Engineer: A methionine on one of the target's helices sits amid leucines at this site, with aspartates and a loop nearby. The target is a two-component response regulator protein from Cystobacterineae, possibly just one domain of it.

Target sequence: MQRVLVLEDDNDLRSLLCDMLLLSGAKSCVSVRSFEDLRRQQEQVPECGLALLDVNLGAGRPSGLDAYHWLRENGFTGRAVFLTGHARSHPVLDQARDLANARVMTKPVGAKDVMALVRELDAPSAS

Starting minibinder: MSKEFKDLVKKFAEDPNSLSDKEKKALAKELKKDPRSYKVILKEMLKKGSPLEEFIKFMKKEVQ

A model of the two together, with the target as the first chain:
């Protein structure tokens, strides 16, 4: 059972993602709406085994990719999943494909996708 | 929780658009009345693999 992190600026989606992750077996959920708020949670980062990162956090704001790099610099060793709204050729998504232990998930998010992500963390080899 | 509520939850989780307006209002009434209803719906959504976006739309339109 591991801690999960959700970076998503939409309050309703962020809350529901956390609720679904917890119901699927996550130990706890660190949820933040912005990169600024994420940085305030720095001490929680090393214990996170999964991070769901919205690629688009608003016009003129750092992206989910910026958050990924910051997380890796601050002790995150888990799996990252980028949430995107169908921009297949978006440059950020091309970069995400080459990143270590990272995946891309298209919106809308299904409950089955959330459950699968948590169950993968509970696998015996996930230590 | 009534059998009728649990049947509505299953119907919602399989296809939110299959509910009539009356059925949606009945489901929303239970969500407002009993906080445990939320978790019951989420558990059924996990079982069926329901899209989260449709639940958010329902909550915004019928409950809020």
């Amino acid at each position: 059972m591991q801690r999960v992190l959700v970076l998503e600026d939409d309050n309703d989606l962020r809350s529901l993602l956390c609720d679904m992750l917890l119901l699927s077996g996550a130990k706890s959920c660190v949820s933040v709406r912005s990169f600024e708020d994420l940085r305030r949670q720095q001490e929680q980062v090393p214990e996170c085994g999964l991070a769901l990162l919205d690629v688009n956090l608003g016009a003129g704001r750092p992206s989910g990719l910026d958050a990924y790099h910051w997380l890796r610099e601050n002790g995150f060793t888990g799996r990252a999943v980028f949430l995107t709204g169908h921009a297949r050729s978006h440059p950020v998504l091309d970069q995400a494909r080459d990143l270590a232990n990272a995946r891309v998930m298209t919106k809308p998010v299904g409950a089955k996708d959330v459950m699968a992500l948590v169950r993968e963390l509970d696998a015996p080899s996930a230590s | 929780m009534s059998k009728e509520f649990k049947d509505l939850v299953k119907k919602f989780a399989e296809d939110p658009n299959s509910l009539s307006d009356k059925e949606k209002k009945a489901l929303a009434k239970e969500l407002k009345k009993d906080p445990r209803s939320y978790k019951v719906i989420l558990k059924e959504m996990l079982k069926k693999g329901s899209p989260l976006e449709e639940f958010i739309k329902f909550m915004k339109k019928e409950v809020q």

Round 1 makes the binder mutations K24->F and L46->I. K24 has no steady target contact, while L46, in helix 3, rests against target M20, L23 and A111. What happens?

Analyst: Every structure and binding effect we discuss is predicted by computation, not measured. Here the modelled interface improves, and both mutations enter the running best. I46 keeps M20 and L23 and trades A111 for target M115. The branched side chain may suit this hydrophobic patch, though F24, still without steady contact, could also contribute.

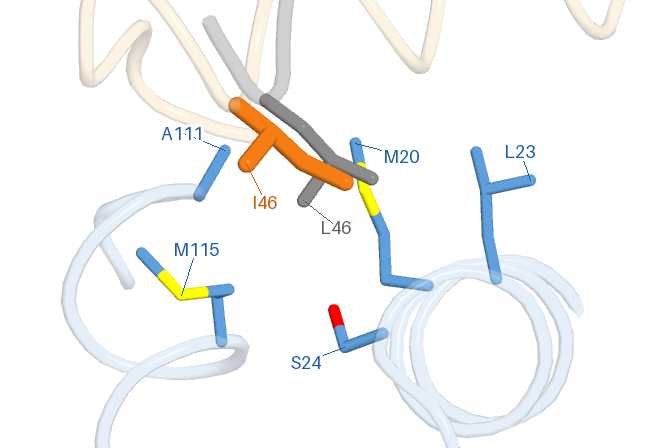
L46->I beside target M20, L23 and M115, with the old side chain gray, the new one orange and target residues blue. These views use one predicted model apiece and draw its polar contacts as dashes; the text goes by what most predictions agree on, which may be fewer bonds.

Engineer: Round 2 tries I46->L and K60->E. I46 touches that patch, and K60, in helix 4, forms a salt bridge with target D12.

Analyst: The modelled interaction gets much weaker, with no reliable pose. Leucine worked at 46 in the starting model, so the likelier cause is glutamate repelling D12.

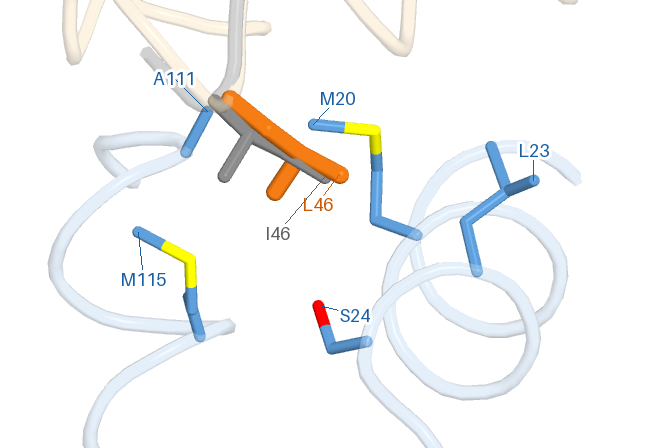
I46->L near target M20, L23 and M115.

Engineer: What about L42->G with I46->R? Both old side chains lie against target M20 and L23, and L42 also reaches L16.

Analyst: That design is far less likely to bind, by the model, and its placement is uncertain. Glycine probably strips away hydrophobic cover, while arginine brings charge to a nonpolar surface.

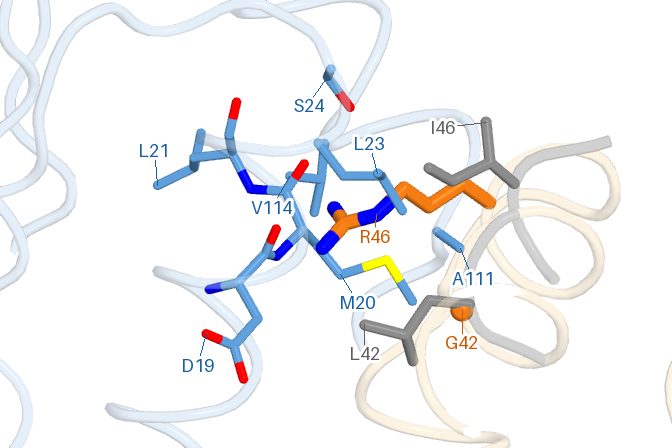
L42->G and I46->R, overlaid on the earlier pose, near target M20 and L23.

Engineer: Round 4 pairs M45->W with G49->E. M45 contacts target M20, and G49, in the binder's loop, grazes target G110, A111 and K112.

Analyst: The modelled interface deteriorates sharply, and no dependable pose emerges. Tryptophan may be too bulky, or the loop may need glycine's flexibility.

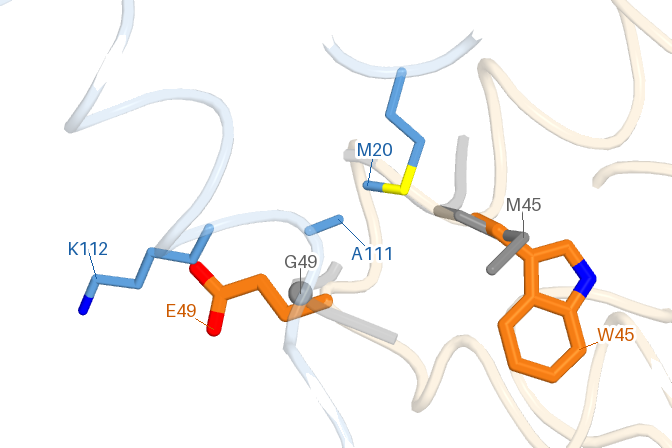
M45->W and G49->E by target M20, A111 and K112.

Engineer: And G49->M at that loop position, plus I56->M in helix 4, where isoleucine meets target D12, L13 and L16?

Analyst: Binding becomes much less likely, by the model. There is no trustworthy pose to inspect, but losing glycine could again strain the turn, and methionine may be too long at 56.

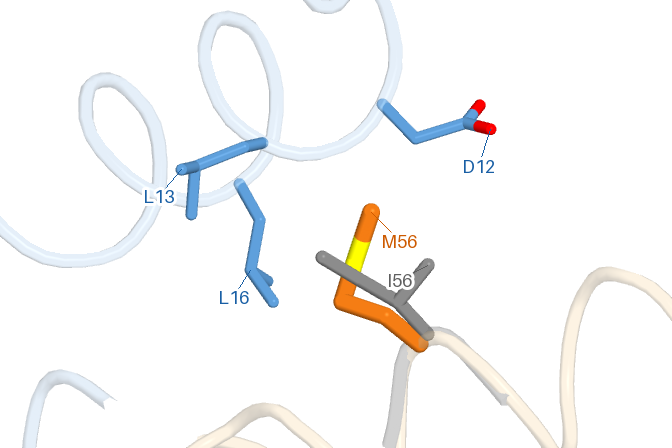
I56->M, overlaid on the earlier pose, near target D12, L13 and L16.

Engineer: Round 6 changes the same isoleucine, I56->V, and adds V63->L near the binder's end, which has no steady target contact.

Analyst: The modelled interaction gets stronger, so the running best takes both. V56 keeps target D12 and L13 but releases L16, and L63 still has no steady partner. Binder L42, E53 and M59 gain packing against target D19, V109 and D12, respectively. A smaller residue at 56 may let the helices settle closer, though neither mutation is tested alone.

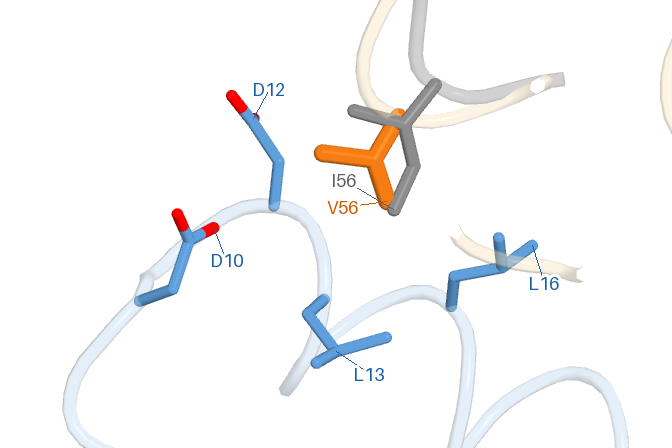
I56->V beside target D12, L13 and L16.

Engineer: How do M45->H and P51->W fare? M45 leans on target M20, and the loop residue P51 on target P108.

Analyst: They leave the modelled interaction far weaker and the pose unresolved. Histidine may be too polar for M20, and proline may help shape the entry to helix 4.

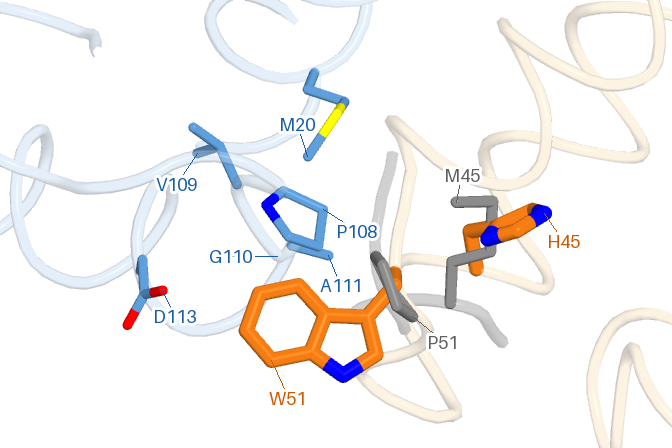
M45->H and P51->W near target M20 and P108.

Engineer: Round 8 combines M45->I and I46->H. Both old residues touch target M20, with I46 also on L23 and M115.

Analyst: The modelled interface deteriorates badly. H46 keeps those partners and hydrogen-bonds to target S24, but I45 only brushes M20 and A111. Binder E53 gains target L13, while binder Y38, L42 and L52 lose packing on target D19, L23 and L13, respectively. The new hydrogen bond apparently cannot offset the looser fit.

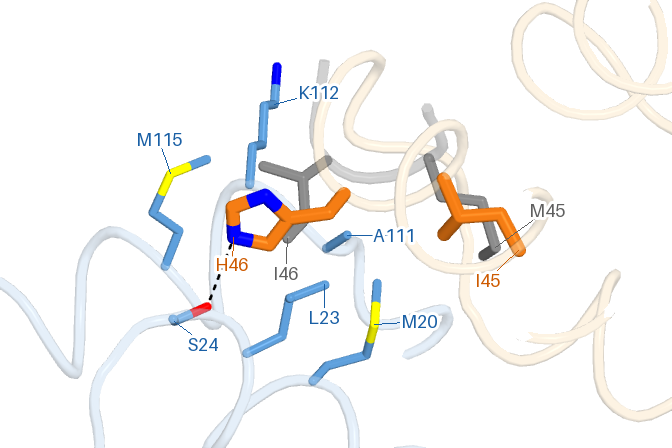
M45->I and I46->H by target M20, L23, S24 and M115.

Engineer: Next come E53->D and V56->I. E53 touches target P108 and V109, hydrogen-bonding to the V109 backbone, and V56 meets target D12 and L13.

Analyst: By the model, this pair is far less likely to bind. D53 retains only P108. I56 regains target L16, but binder L52 loses L13. Aspartate is probably too short for the hydrogen bond, and isoleucine may undo the closer fit.

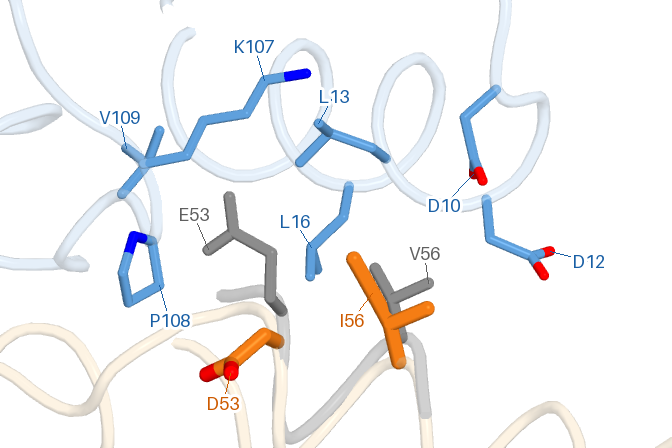
E53->D and V56->I near target L13, L16, P108 and V109.

Engineer: Round 10 brings L42->K and E53->R. L42 now covers target D19, M20 and L23, while E53 holds the target loop.

Analyst: A much weaker modelled interaction results, without a credible pose. Lysine might pair with D19, but its charge probably suits M20 and L23 poorly. Arginine may lose glutamate's bond to V109.

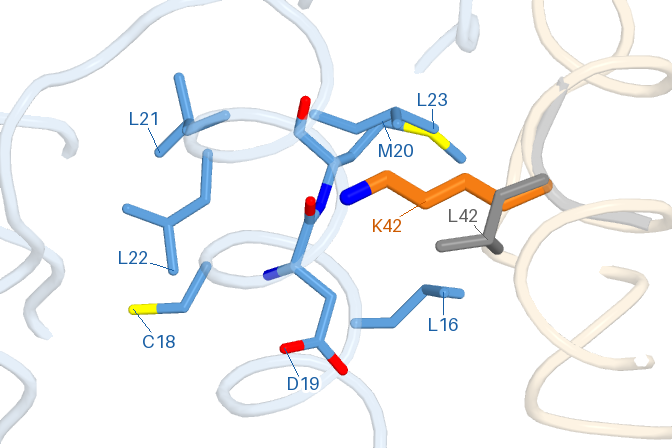
L42->K, overlaid on the earlier pose, near target D19, M20 and L23.

Engineer: What of L52->V with V56->I? L52, in helix 4, nestles among target L13, L16, L17, M20 and A111, and its backbone bonds to that of V109. V56 adjoins target D12 and L13.

Analyst: The modelled interface deteriorates greatly. V52 keeps the backbone bond and packs against V109, but misses L13 and L17. I56 regains L16, while binder I46 loses target L23 and binder M59 loses D12. Valine seems too short for the pocket, although I56 may share the blame.

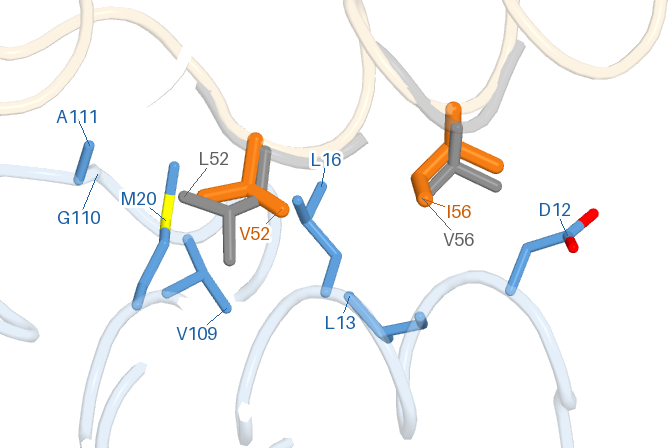
L52->V and V56->I by target L13, L16, M20 and V109.

Engineer: Round 12 puts L52->F in that pocket alongside K60->S. K60 now forms salt bridges with target D10 and D12.

Analyst: This variant is much less likely to bind, by the model, and cannot be placed reliably. The ring may crowd the pocket, and serine cannot supply the positive charge.

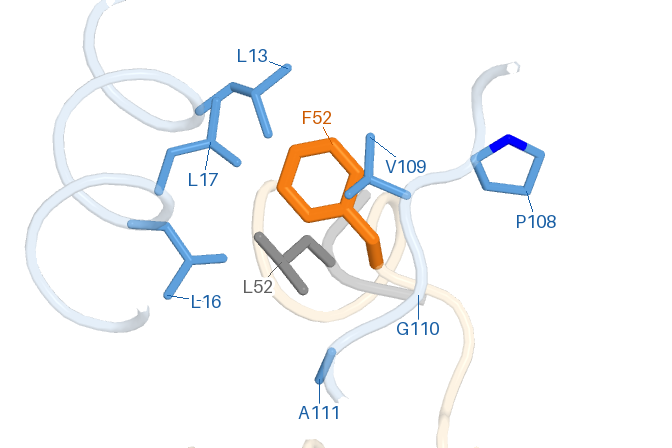
L52->F, overlaid on the earlier pose, among target L13, L16 and L17.

Engineer: Suppose P51->W and L52->W replace the proline on target P108 and the pocket leucine together?

Analyst: Then the modelled interaction gets far weaker, leaving no convincing pose. Adjacent tryptophans plausibly need more room than the target's helix and loop allow.

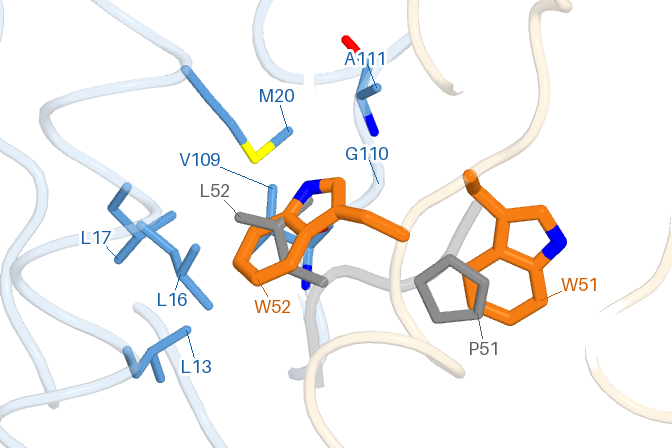
P51->W and L52->W near target L16, M20 and V109.

Engineer: Round 14 is S50->M with E53->Y. The backbone of S50, in the binder's loop, hydrogen-bonds to that of target A111, and E53 bonds to target V109.

Analyst: There is a large deterioration in the modelled interface, and the pose is uncertain. Methionine could keep a backbone bond in principle, so it may disturb the loop's shape, or tyrosine may substitute poorly for glutamate.

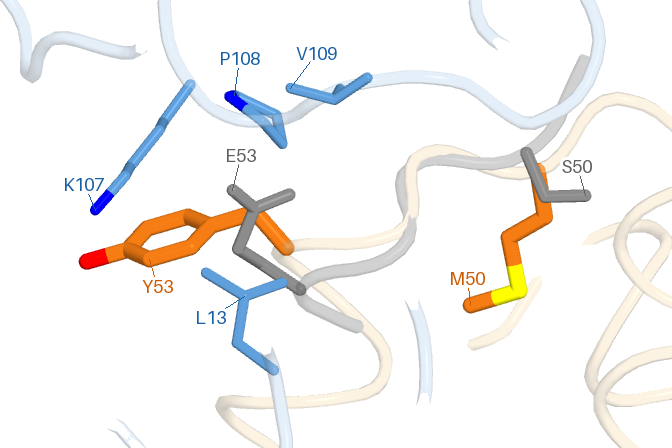
S50->M and E53->Y with target K107, P108 and V109.

Engineer: And M45->V with G49->F, where methionine touches target M20 and glycine skims the target loop?

Analyst: The model makes binding far less likely and offers no firm pose. Valine may fall short of M20, and phenylalanine may not fit the turn.

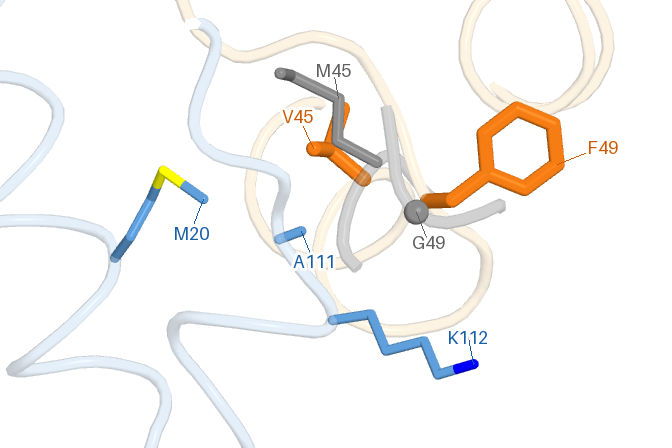
M45->V and G49->F near target M20, A111 and K112.

Engineer: Round 16 tests I46->T and F55->I. I46 sits on target M20, L23 and M115, and F55, in helix 4, on target L16.

Analyst: The modelled interaction weakens greatly. With no reliable pose, I can only infer that smaller side chains, one of them polar, cover these hydrophobic residues less well.

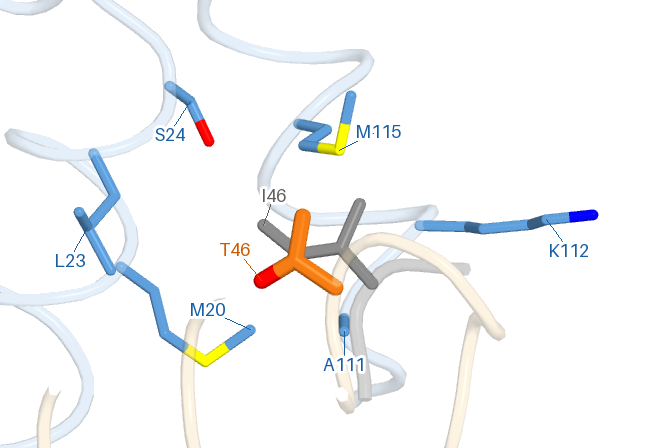
I46->T beside target M20, L23 and M115.

Engineer: What follows from Y38->K and S50->H? Y38, in helix 3, rests on target D19 and hydrogen-bonds to it, while S50 has its backbone link to target A111.

Analyst: The modelled interface deteriorates severely, with no settled pose. Lysine's charge complements D19 but may not replace the ring's packing, or histidine may disrupt the loop.

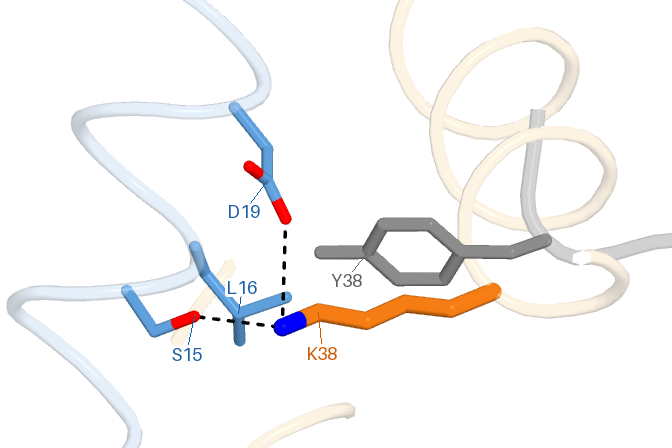
Y38->K near target S15, L16 and D19.

Engineer: Round 18 makes S50->T at that backbone link and L52->R in the leucine-lined pocket.

Analyst: Binding is far less likely, by the model, and the binder has no clear placement. Burying arginine's charge is the likelier problem, though threonine's effect is not isolated.

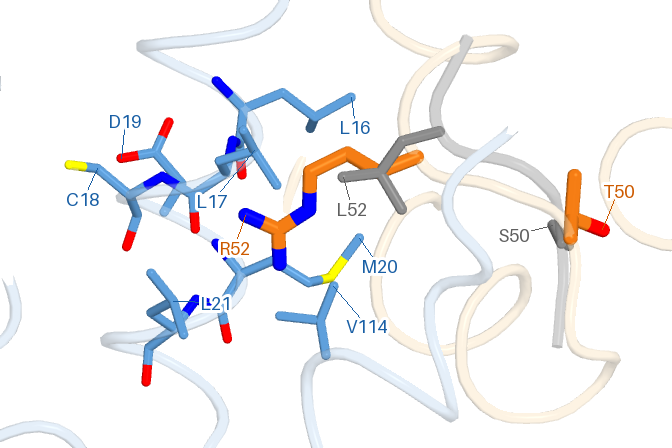
S50->T and L52->R, overlaid on the earlier pose, near target L16, L17 and M20.

Engineer: Which design is best overall?

Analyst: The running best from round 6, carrying K24->F, L46->I, I56->V and V63->L. Its interface is confidently predicted, and it is far more likely to bind than the start, by the model.

Final sequence: MSKEFKDLVKKFAEDPNSLSDKEFKALAKELKKDPRSYKVILKEMIKKGSPLEEFVKFMKKELQ

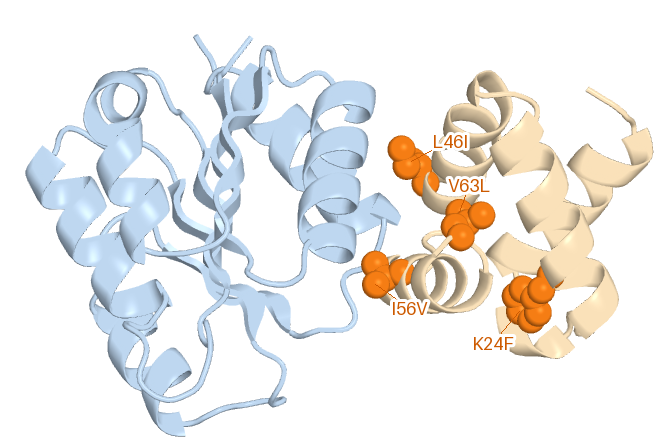
The whole final complex, with the target pale blue, the binder pale orange and side chains that differ from the start as orange spheres.

Engineer: So what does this target want from a binder?

Analyst: The predictions favor closely fitted hydrophobic side chains around target M20. Binder L52 fills the pocket by target L13, L16 and L17, while binder L42, M45 and I46 together cover target M20, L23 and M115. Binder F55 and a compact V56 extend that cover over target L16 and L13.

At the edges, they favor binder Y38 against target D19, a positive K60 by target D10 and D12, and a glutamate at 53 long enough to reach target V109. Binder S50 and L52 make backbone bonds to the target loop, probably supported by binder G49 and P51.

Because the mutations come in pairs, individual preferences remain inferences. Still, the predictions favor avoiding charged or polar residues in the hydrophobic center, larger or smaller residues at 52, bulky replacements in the binder's loop, and negative charge facing the target's aspartates.